# Designing a minibinder against FliW

The target is flagellar assembly factor FliW from Thermodesulfobium.

Target sequence: MQKKDEINNETGIIKFPRGVYGFEGEKNFKISIPDKSMPLAYLQEISSNLRFIVVDAFSVFKDYDVVIEKYDADAINLEKEEDAIVLCIVNMKNPVQDSTVNLLAPLVINKKNKVGIQIIMDKSSYSVEEPLFLATKSSS

Starting binder: LELENPEDKKEAEEMFEEMNKELEEEEDPDEKEVLFFYLLSKLFAFIFSKLGIDYFGRALRDFLQ

Computed backbone of the complex, before any changes:
């Protein structure tokens, strides 16, 4: 029945041994990228309906700077910065232009071993609700 | 993401208005999220085109292969 399109737009299992905030029991995710030309993906827990929209924040926020402390890097055996994939959870809002991104607590995934954690950059001034678009200019 | 050209800003605002109308019409939360993702992807494509951003070789694409 024809389906040769893009099974390759999904990852294998990515383990988050500590889950994500609010969902600490949910530890096995896939990332799905329906359009590889866009910085958006789904982070889908494999055994539940839990799904997050995530964004490659470096492509959207040019000055975004993620500091990965040694104990976080050790927790996922991250040896080089270039092995890290950083994704931020998108908060869907109404109206849609008020949608935000959690820049304070990014997801960091070691692409070599497919293990991820959610860190908190508590020394930074980043917001958990940073405006994704500036067209509305609400409080950001 | 910010556009500087007034004509592009106006077009983006029109896209936001259309997106909000489409999202309002969808009552199923799961379908609303799917629609949100789709519409957001189209908006990014528009904005990236206007800003000259070529989202190529990003970690997500390399991660999938």
């Amino acid at each position: 029945m024809q389906k040769k399109d893009e099974i390759n737009n999904e990852t294998g299992i990515i383990k988050f041994p500590r889950g994500v905030y609010g969902f600490e029991g949910e530890k096995n995710f896939k990332i799905s990228i329906p359009d590889k030309s866009m910085p958006l993906a789904y982070l889908q827990e494999i055994s539940s309906n839990l799904r997050f929209i995530v964004v490659d924040a470096f492509s959207v926020f040019k000055d975004y700077d993620v500091v990965i402390e040694k104990y976080d890097a050790d927790a996922i055996n991250l040896e080089k910065e270039e092995d890290a994939i950083v994704l931020c959870i998108v908060n869907m809002k109404n109206p849609v232009q008020d949608s935000t991104v959690n820049l304070l607590a990014p997801l960091v995934i070691n692409k070599k071993n497919k293990v991820g954690i959610q860190i908190i950059m508590d020394k930074s001034s980043y917001s958990v609700e940073e405006p994704l678009f500036l067209a509305t200019k609400s409080s950001s | 993401l910010e556009l500087e050209n007034p004509e592009d800003k106006k077009e983006a605002e029109e896209m936001f208005e259309e997106m909000n109308k489409e999202l309002e019409e969808e009552e199923d939360p799961d379908e609303k999220e799917v629609l949100f993702f789709y519409l957001l992807s189209k908006l990014f494509a528009f904005i990236f085109s206007k800003l000259g951003i070529d989202y190529f070789g990003r970690a997500l694409r390399d991660f999938l292969q």

All structures and effects here are computed, not measured, with each design judged at its predicted binding interface.

## 1. Ser41→Phe/Leu43→Ile

Problem: How does Ser41→Phe/Leu43→Ile in the binder's second helix compare with the starting design, our first baseline?

Solution: The prediction is essentially unchanged, so the baseline stays. Ser41 only grazes FliW's Met38 and Leu40, while Phe41 packs against both and reaches Pro34 and Asp35. Ile43 meets target Phe133 as leucine did. Extra contact need not mean a better design.

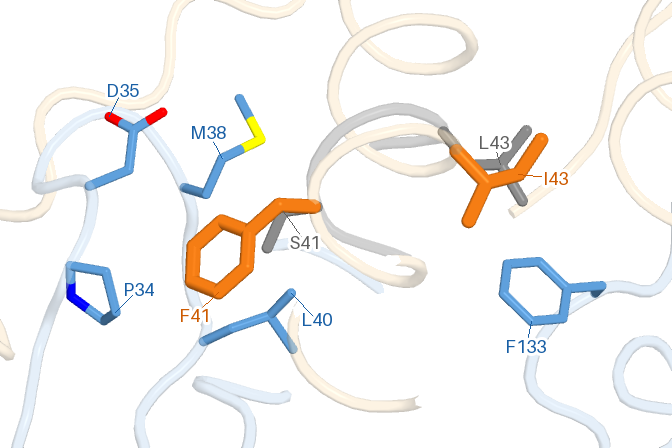
Ser41→Phe/Leu43→Ile near target Pro34, Met38 and Phe133, with old side chains gray, new ones orange and target residues blue. Each close-up shows one of several predicted models, with close polar atoms joined by dashes; some don't hold up in repeat predictions, and the text doesn't count them.

## 2. Asn20→Trp/Leu64→Phe/Gln65→His

Problem: What follows from Asn20→Trp in the first helix with Leu64→Phe/Gln65→His at the C-terminus?

Solution: A predicted loss results. Asn20 hydrogen-bonds to FliW's Gln97 and Val96 backbone, Leu64 lies against target residues including Thr11 and Ile33, and Gln65 has no stable partner. The mutant cannot be placed reliably, so its contacts and the cause remain unknown.

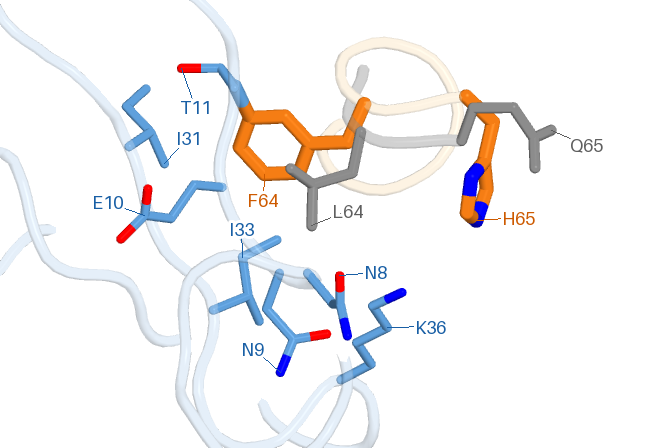
Leu64→Phe/Gln65→His near target Glu10, Thr11, Ile33 and Lys36.

## 3. Phe16→Asp

Problem: How does Phe16→Asp in the first helix fare?

Solution: It brings a predicted loss. Phe16 rests against FliW's Gln97 and Phe133. Aspartate hydrogen-bonds to the Gln97 backbone but leaves Phe133, and a small charged group is probably a poor substitute for that aromatic packing.

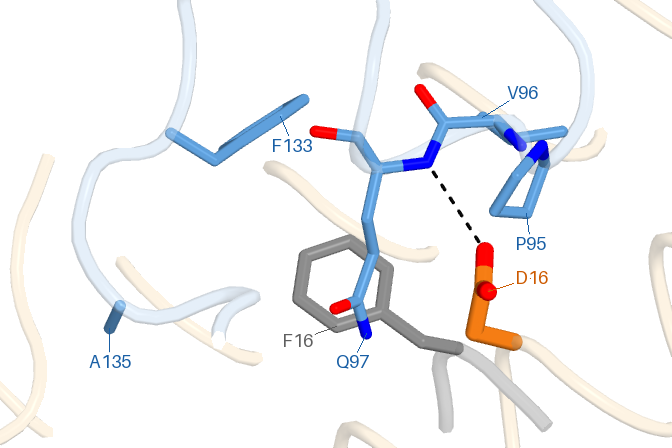
Phe16→Asp near target Gln97 and Phe133.

## 4. Phe37→Gln

Problem: What does Phe37→Gln do in the second helix?

Solution: The outcome is a predicted loss. Phe37 spans FliW's Pro34, Leu40, Ala41, Tyr42 and Ile53, whereas glutamine keeps only Pro34 and Tyr42. This largely nonpolar patch seems to need a broad hydrophobic side chain.

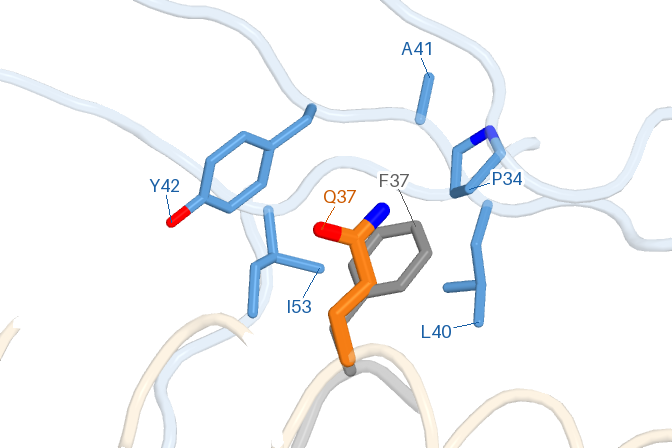
Phe37→Gln among target Pro34, Leu40, Tyr42 and Ile53.

## 5. Leu1→Ile

Problem: Does Leu1→Ile at the N-terminus matter?

Solution: Little change is predicted, and the mutation is set aside. Both isomers pack against FliW's Val60. Ile1 also shows backbone hydrogen bonds to target Leu132 and Leu134, without evident benefit.

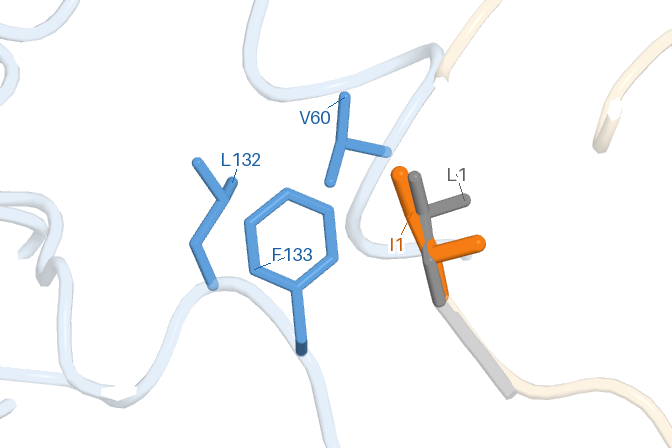
Leu1→Ile near target Val60 and Leu132.

## 6. Phe48→Met

Problem: What is the effect of Phe48→Met in the second helix?

Solution: The design is predicted to be level with the baseline, which stays. Phe48 packs against FliW's Pro39, while methionine only brushes it, suggesting this contact contributes little.

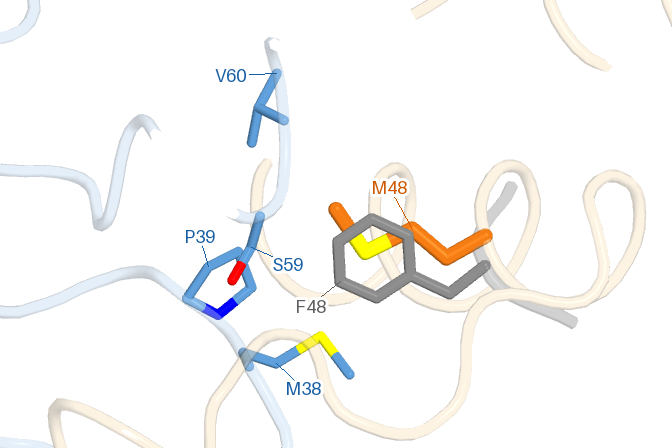
Phe48→Met near target Met38 and Pro39.

## 7. Ile53→Lys

Problem: What happens with Ile53→Lys in the loop after the second helix?

Solution: There is no clear predicted change, and isoleucine stays. Neither side chain touches FliW consistently, which may explain why a charge is tolerated.

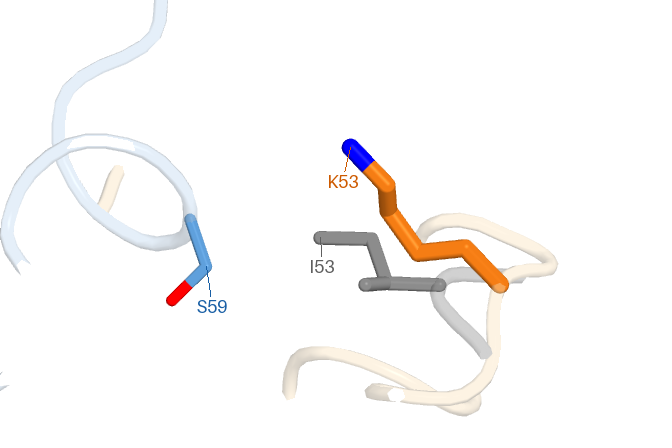
Ile53→Lys near target Ser59.

## 8. Glu33→Gln/Ala45→Ser/Phe56→Pro

Problem: How does Glu33→Gln/Ala45→Ser in the second helix fare with Phe56→Pro in the following loop?

Solution: A predicted gain makes this the baseline. Gln33 trades a salt bridge with FliW's Arg51 for hydrogen bonds to its side chain and backbone, and adds packing against Tyr42. Unlike glutamate, the amide can donate as well as accept hydrogen bonds.

Ser45 retains alanine's contact with target Met38. Pro56 meets target Pro39 where Phe56 had no stable partner, while binder Tyr55 leaves the surface. No single mutation can be credited.

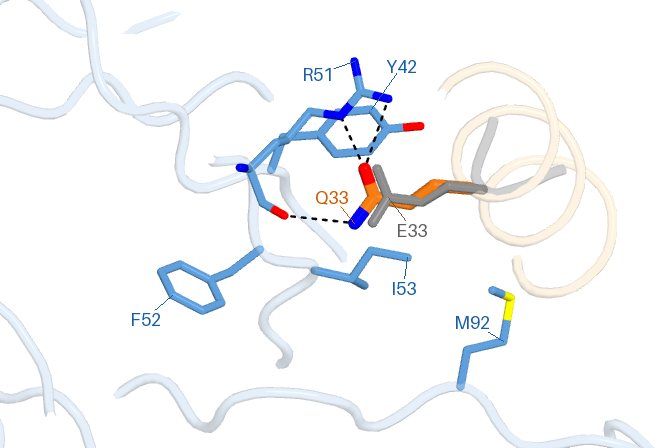
Glu33→Gln beside target Tyr42, Arg51 and Ile53.

## 9. Tyr55→Asp

Problem: What does Tyr55→Asp do in that same loop?

Solution: It yields a predicted gain and is carried forward. Neither residue touches FliW consistently in this baseline, so contacts offer no explanation. Aspartate may simply suit an exposed loop better.

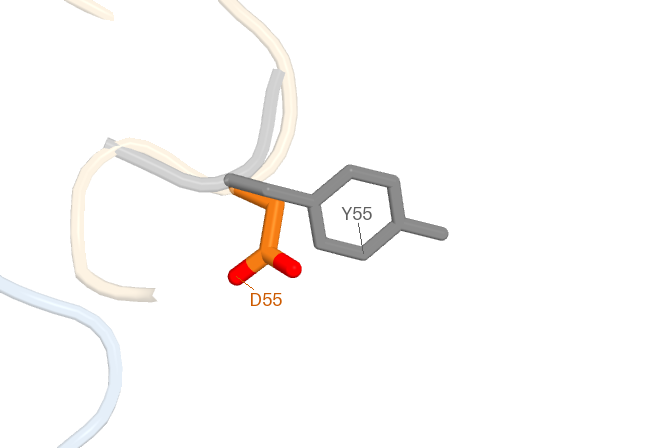
Tyr55→Asp, with no target residue close enough to draw.

## 10. Leu40→Met/Gln65→Tyr

Problem: How does Leu40→Met in the second helix combine with Gln65→Tyr at the C-terminus?

Solution: The pair gives a predicted loss. Met40 keeps leucine's contacts with FliW's Leu40 and Phe133. Tyr65 adds hydrogen bonds to target Glu10 and Lys36, but the binder's Lys32 loses target Met92, and its Phe63 loses target Thr11. Either mutation could be responsible.

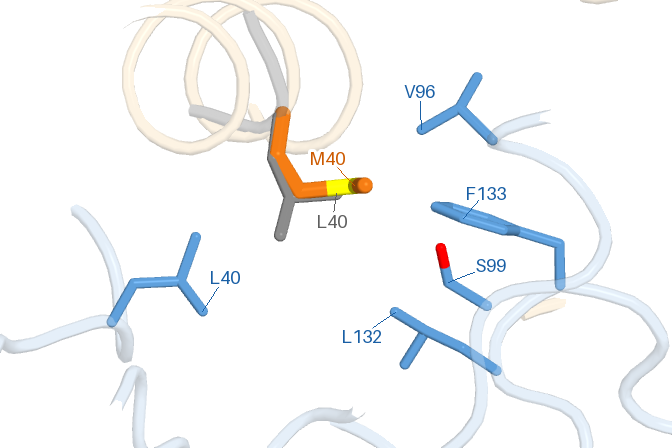
Leu40→Met near target Leu40 and Phe133.

## 11. Glu2→Asn/Phe37→His/Leu40→Phe

Problem: What comes of Glu2→Asn near the N-terminus with Phe37→His/Leu40→Phe in the second helix?

Solution: The predicted loss is large. Asn2 only skims FliW's Ala135, where glutamate packed. His37 gives up target Ala41 and Ile53, and Phe40 leaves target Leu40 while reaching Val96, Ser99 and Leu132. Polarity at binder position 37 may hurt, as with glutamine, though it is not isolated here.

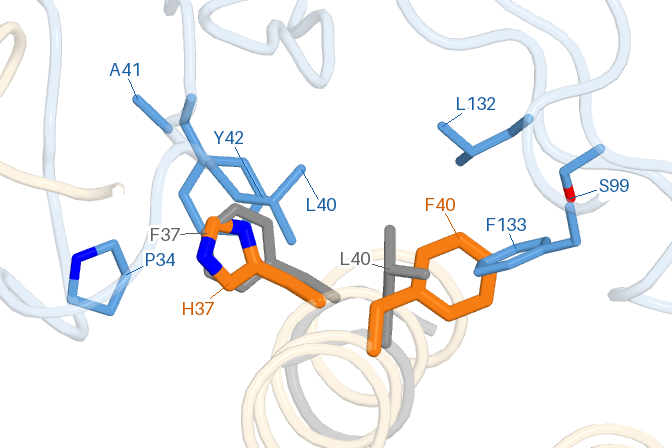
Phe37→His/Leu40→Phe near target Leu40, Tyr42 and Phe133.

## 12. Asn20→Trp/Phe48→Lys/Pro56→Thr

Problem: How does the binder respond to Asn20→Trp/Phe48→Lys/Pro56→Thr?

Solution: A large predicted loss follows. Trp20 touches FliW's Val96 and Gln97 but lacks asparagine's hydrogen bonds to them. Lys48 leaves target Pro39, Thr56 stays against it, and both hydrogen-bond to the target's Ser37 backbone. These new bonds apparently cannot offset what the combination gives up.

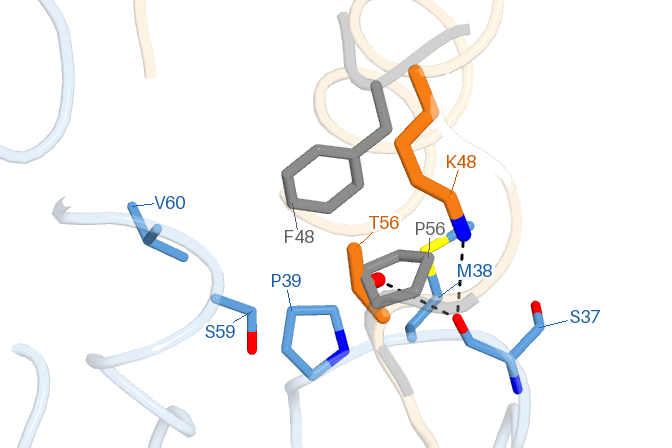
Phe48→Lys/Pro56→Thr near target Ser37, Met38 and Pro39.

## 13. Leu40→Val/Leu64→Ala

Problem: What does Leu40→Val/Leu64→Ala do in the second and third helices?

Solution: This design shows a predicted gain and becomes the baseline. Val40 keeps FliW's Phe133 but releases its Leu40. Ala64 keeps target Ile33 while withdrawing from Asn9, Glu10, Thr11 and Lys36.

Elsewhere, binder Leu3 gains a backbone hydrogen bond to target Ala135, and binder Ala12 meets target Thr136. Smaller side chains may let the binder settle better, although their separate effects are unknown.

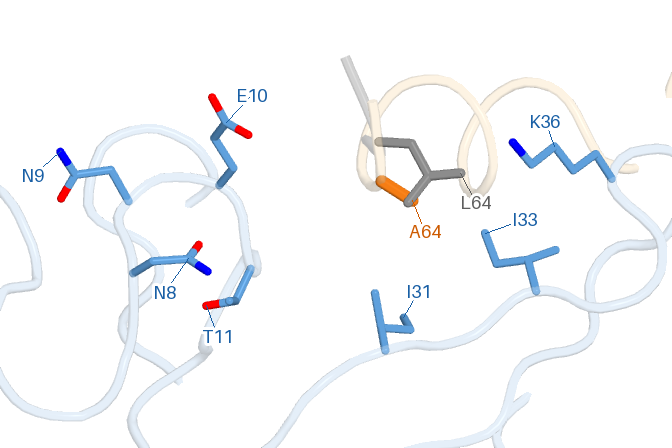
Leu64→Ala near target Thr11, Ile33 and Lys36.

## 14. Leu3→Phe

Problem: How does Leu3→Phe fare in the N-terminal loop?

Solution: It produces a predicted loss. Leu3 packs against FliW's Thr136 and pairs its backbone with Ala135, whereas phenylalanine merely grazes Ala135. Binder Ala12 and Ile47 also lose target Thr136, so the ring may be too bulky here.

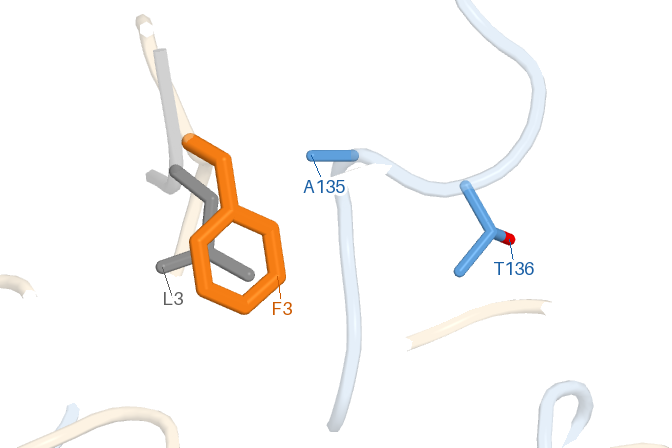
Leu3→Phe beside target Ala135 and Thr136.

## 15. Pro56→Leu

Problem: What is the effect of Pro56→Leu just before the third helix?

Solution: The result is a large predicted loss. Both residues pack against FliW's Pro39 and hydrogen-bond through the backbone to Ser59, so local contacts do not explain it. The binder's N-terminus loses its hold on target Ala135, and proline's rigidity may help maintain the overall fit.

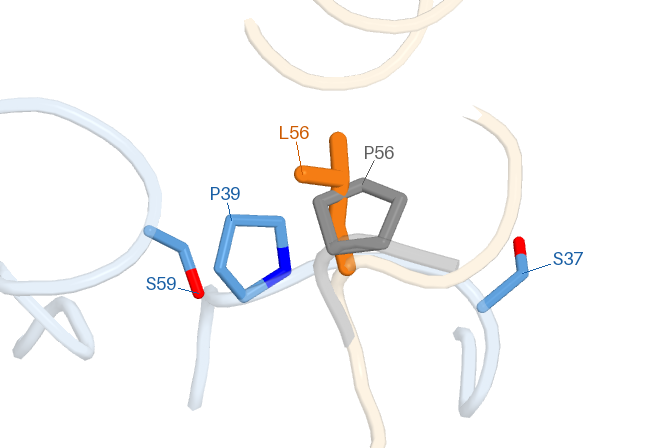
Pro56→Leu near target Pro39 and Ser59.

## 16. Leu23→Tyr/Phe63→Ile

Problem: What follows from Leu23→Tyr/Phe63→Ile in the first and third helices?

Solution: Together they cause a large predicted loss. Tyr23 keeps FliW's Val96 and adds a hydrogen bond to its Lys93 backbone. Ile63 retains target Ile14, Ile31, Ile85 and Ile109 but no longer packs against Lys111 or Lys114, despite a backbone hydrogen bond to the latter. It may underfill this pocket, though Tyr23 could also be responsible.

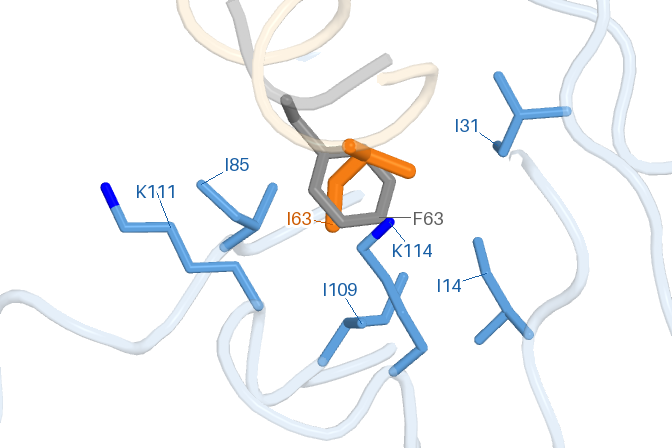
Phe63→Ile among target Ile14, Ile31, Ile85, Ile109, Lys111 and Lys114.

## 17. Gln33→Trp

Problem: What does Gln33→Trp do in the second helix?

Solution: It leads to a large predicted loss. Tryptophan packs against FliW's Tyr42, Arg51, Phe52 and Ile53 but forfeits glutamine's hydrogen bonds to Arg51. The binder's N-terminal backbone bonds to target Ala135 also disappear. A compact polar group seems to suit this site better than a large ring.

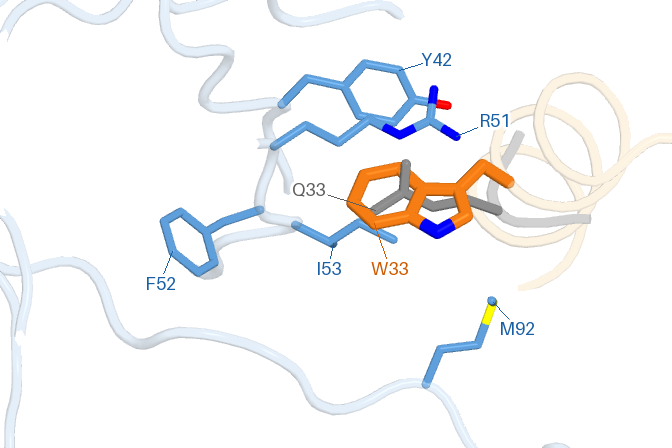
Gln33→Trp beside target Tyr42, Arg51, Phe52 and Ile53.

## What FliW wants from a binder

The best design is design 13, carrying Glu33→Gln/Leu40→Val/Ala45→Ser/Tyr55→Asp/Phe56→Pro/Leu64→Ala. It has a confidently modelled interface and a large predicted gain over the start.

Its sequence: LELENPEDKKEAEEMFEEMNKELEEEEDPDEKQVLFFYLVSKLFSFIFSKLGIDDPGRALRDFAQ

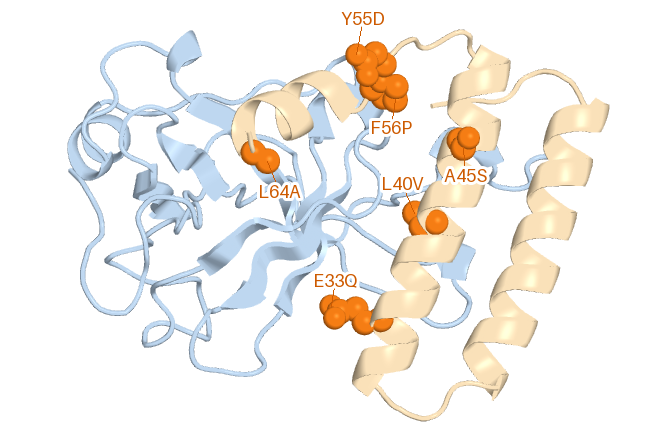
The whole final complex, with the target pale blue, the binder pale orange and side chains that differ from the start as orange spheres.

The predictions favor aromatic binder residues on FliW's hydrophobic patches: Phe16 against target Phe133, and Phe37 against target Leu40, Tyr42 and Ile53. Binder Phe63 fills an isoleucine-rich pocket, though it was changed only in combination. Binder Phe36 and Phe44 also pack broadly but are untested.

Around these, the predictions favor Gln33 hydrogen-bonding to target Arg51, a rigid Pro56 against target Pro39, Leu3 beside target Ala135 and Thr136, and Asp55 in the exposed loop. Combined mutations give weaker support for the hydrogen-bonding Asn20 and for small side chains at binder positions 40 and 64.

They argue against polar replacements at binder positions 16 and 37, bulky rings at 3 and 33, and giving up Pro56. Added contacts alone are a poor guide, since several designs gain hydrogen bonds yet show a predicted loss.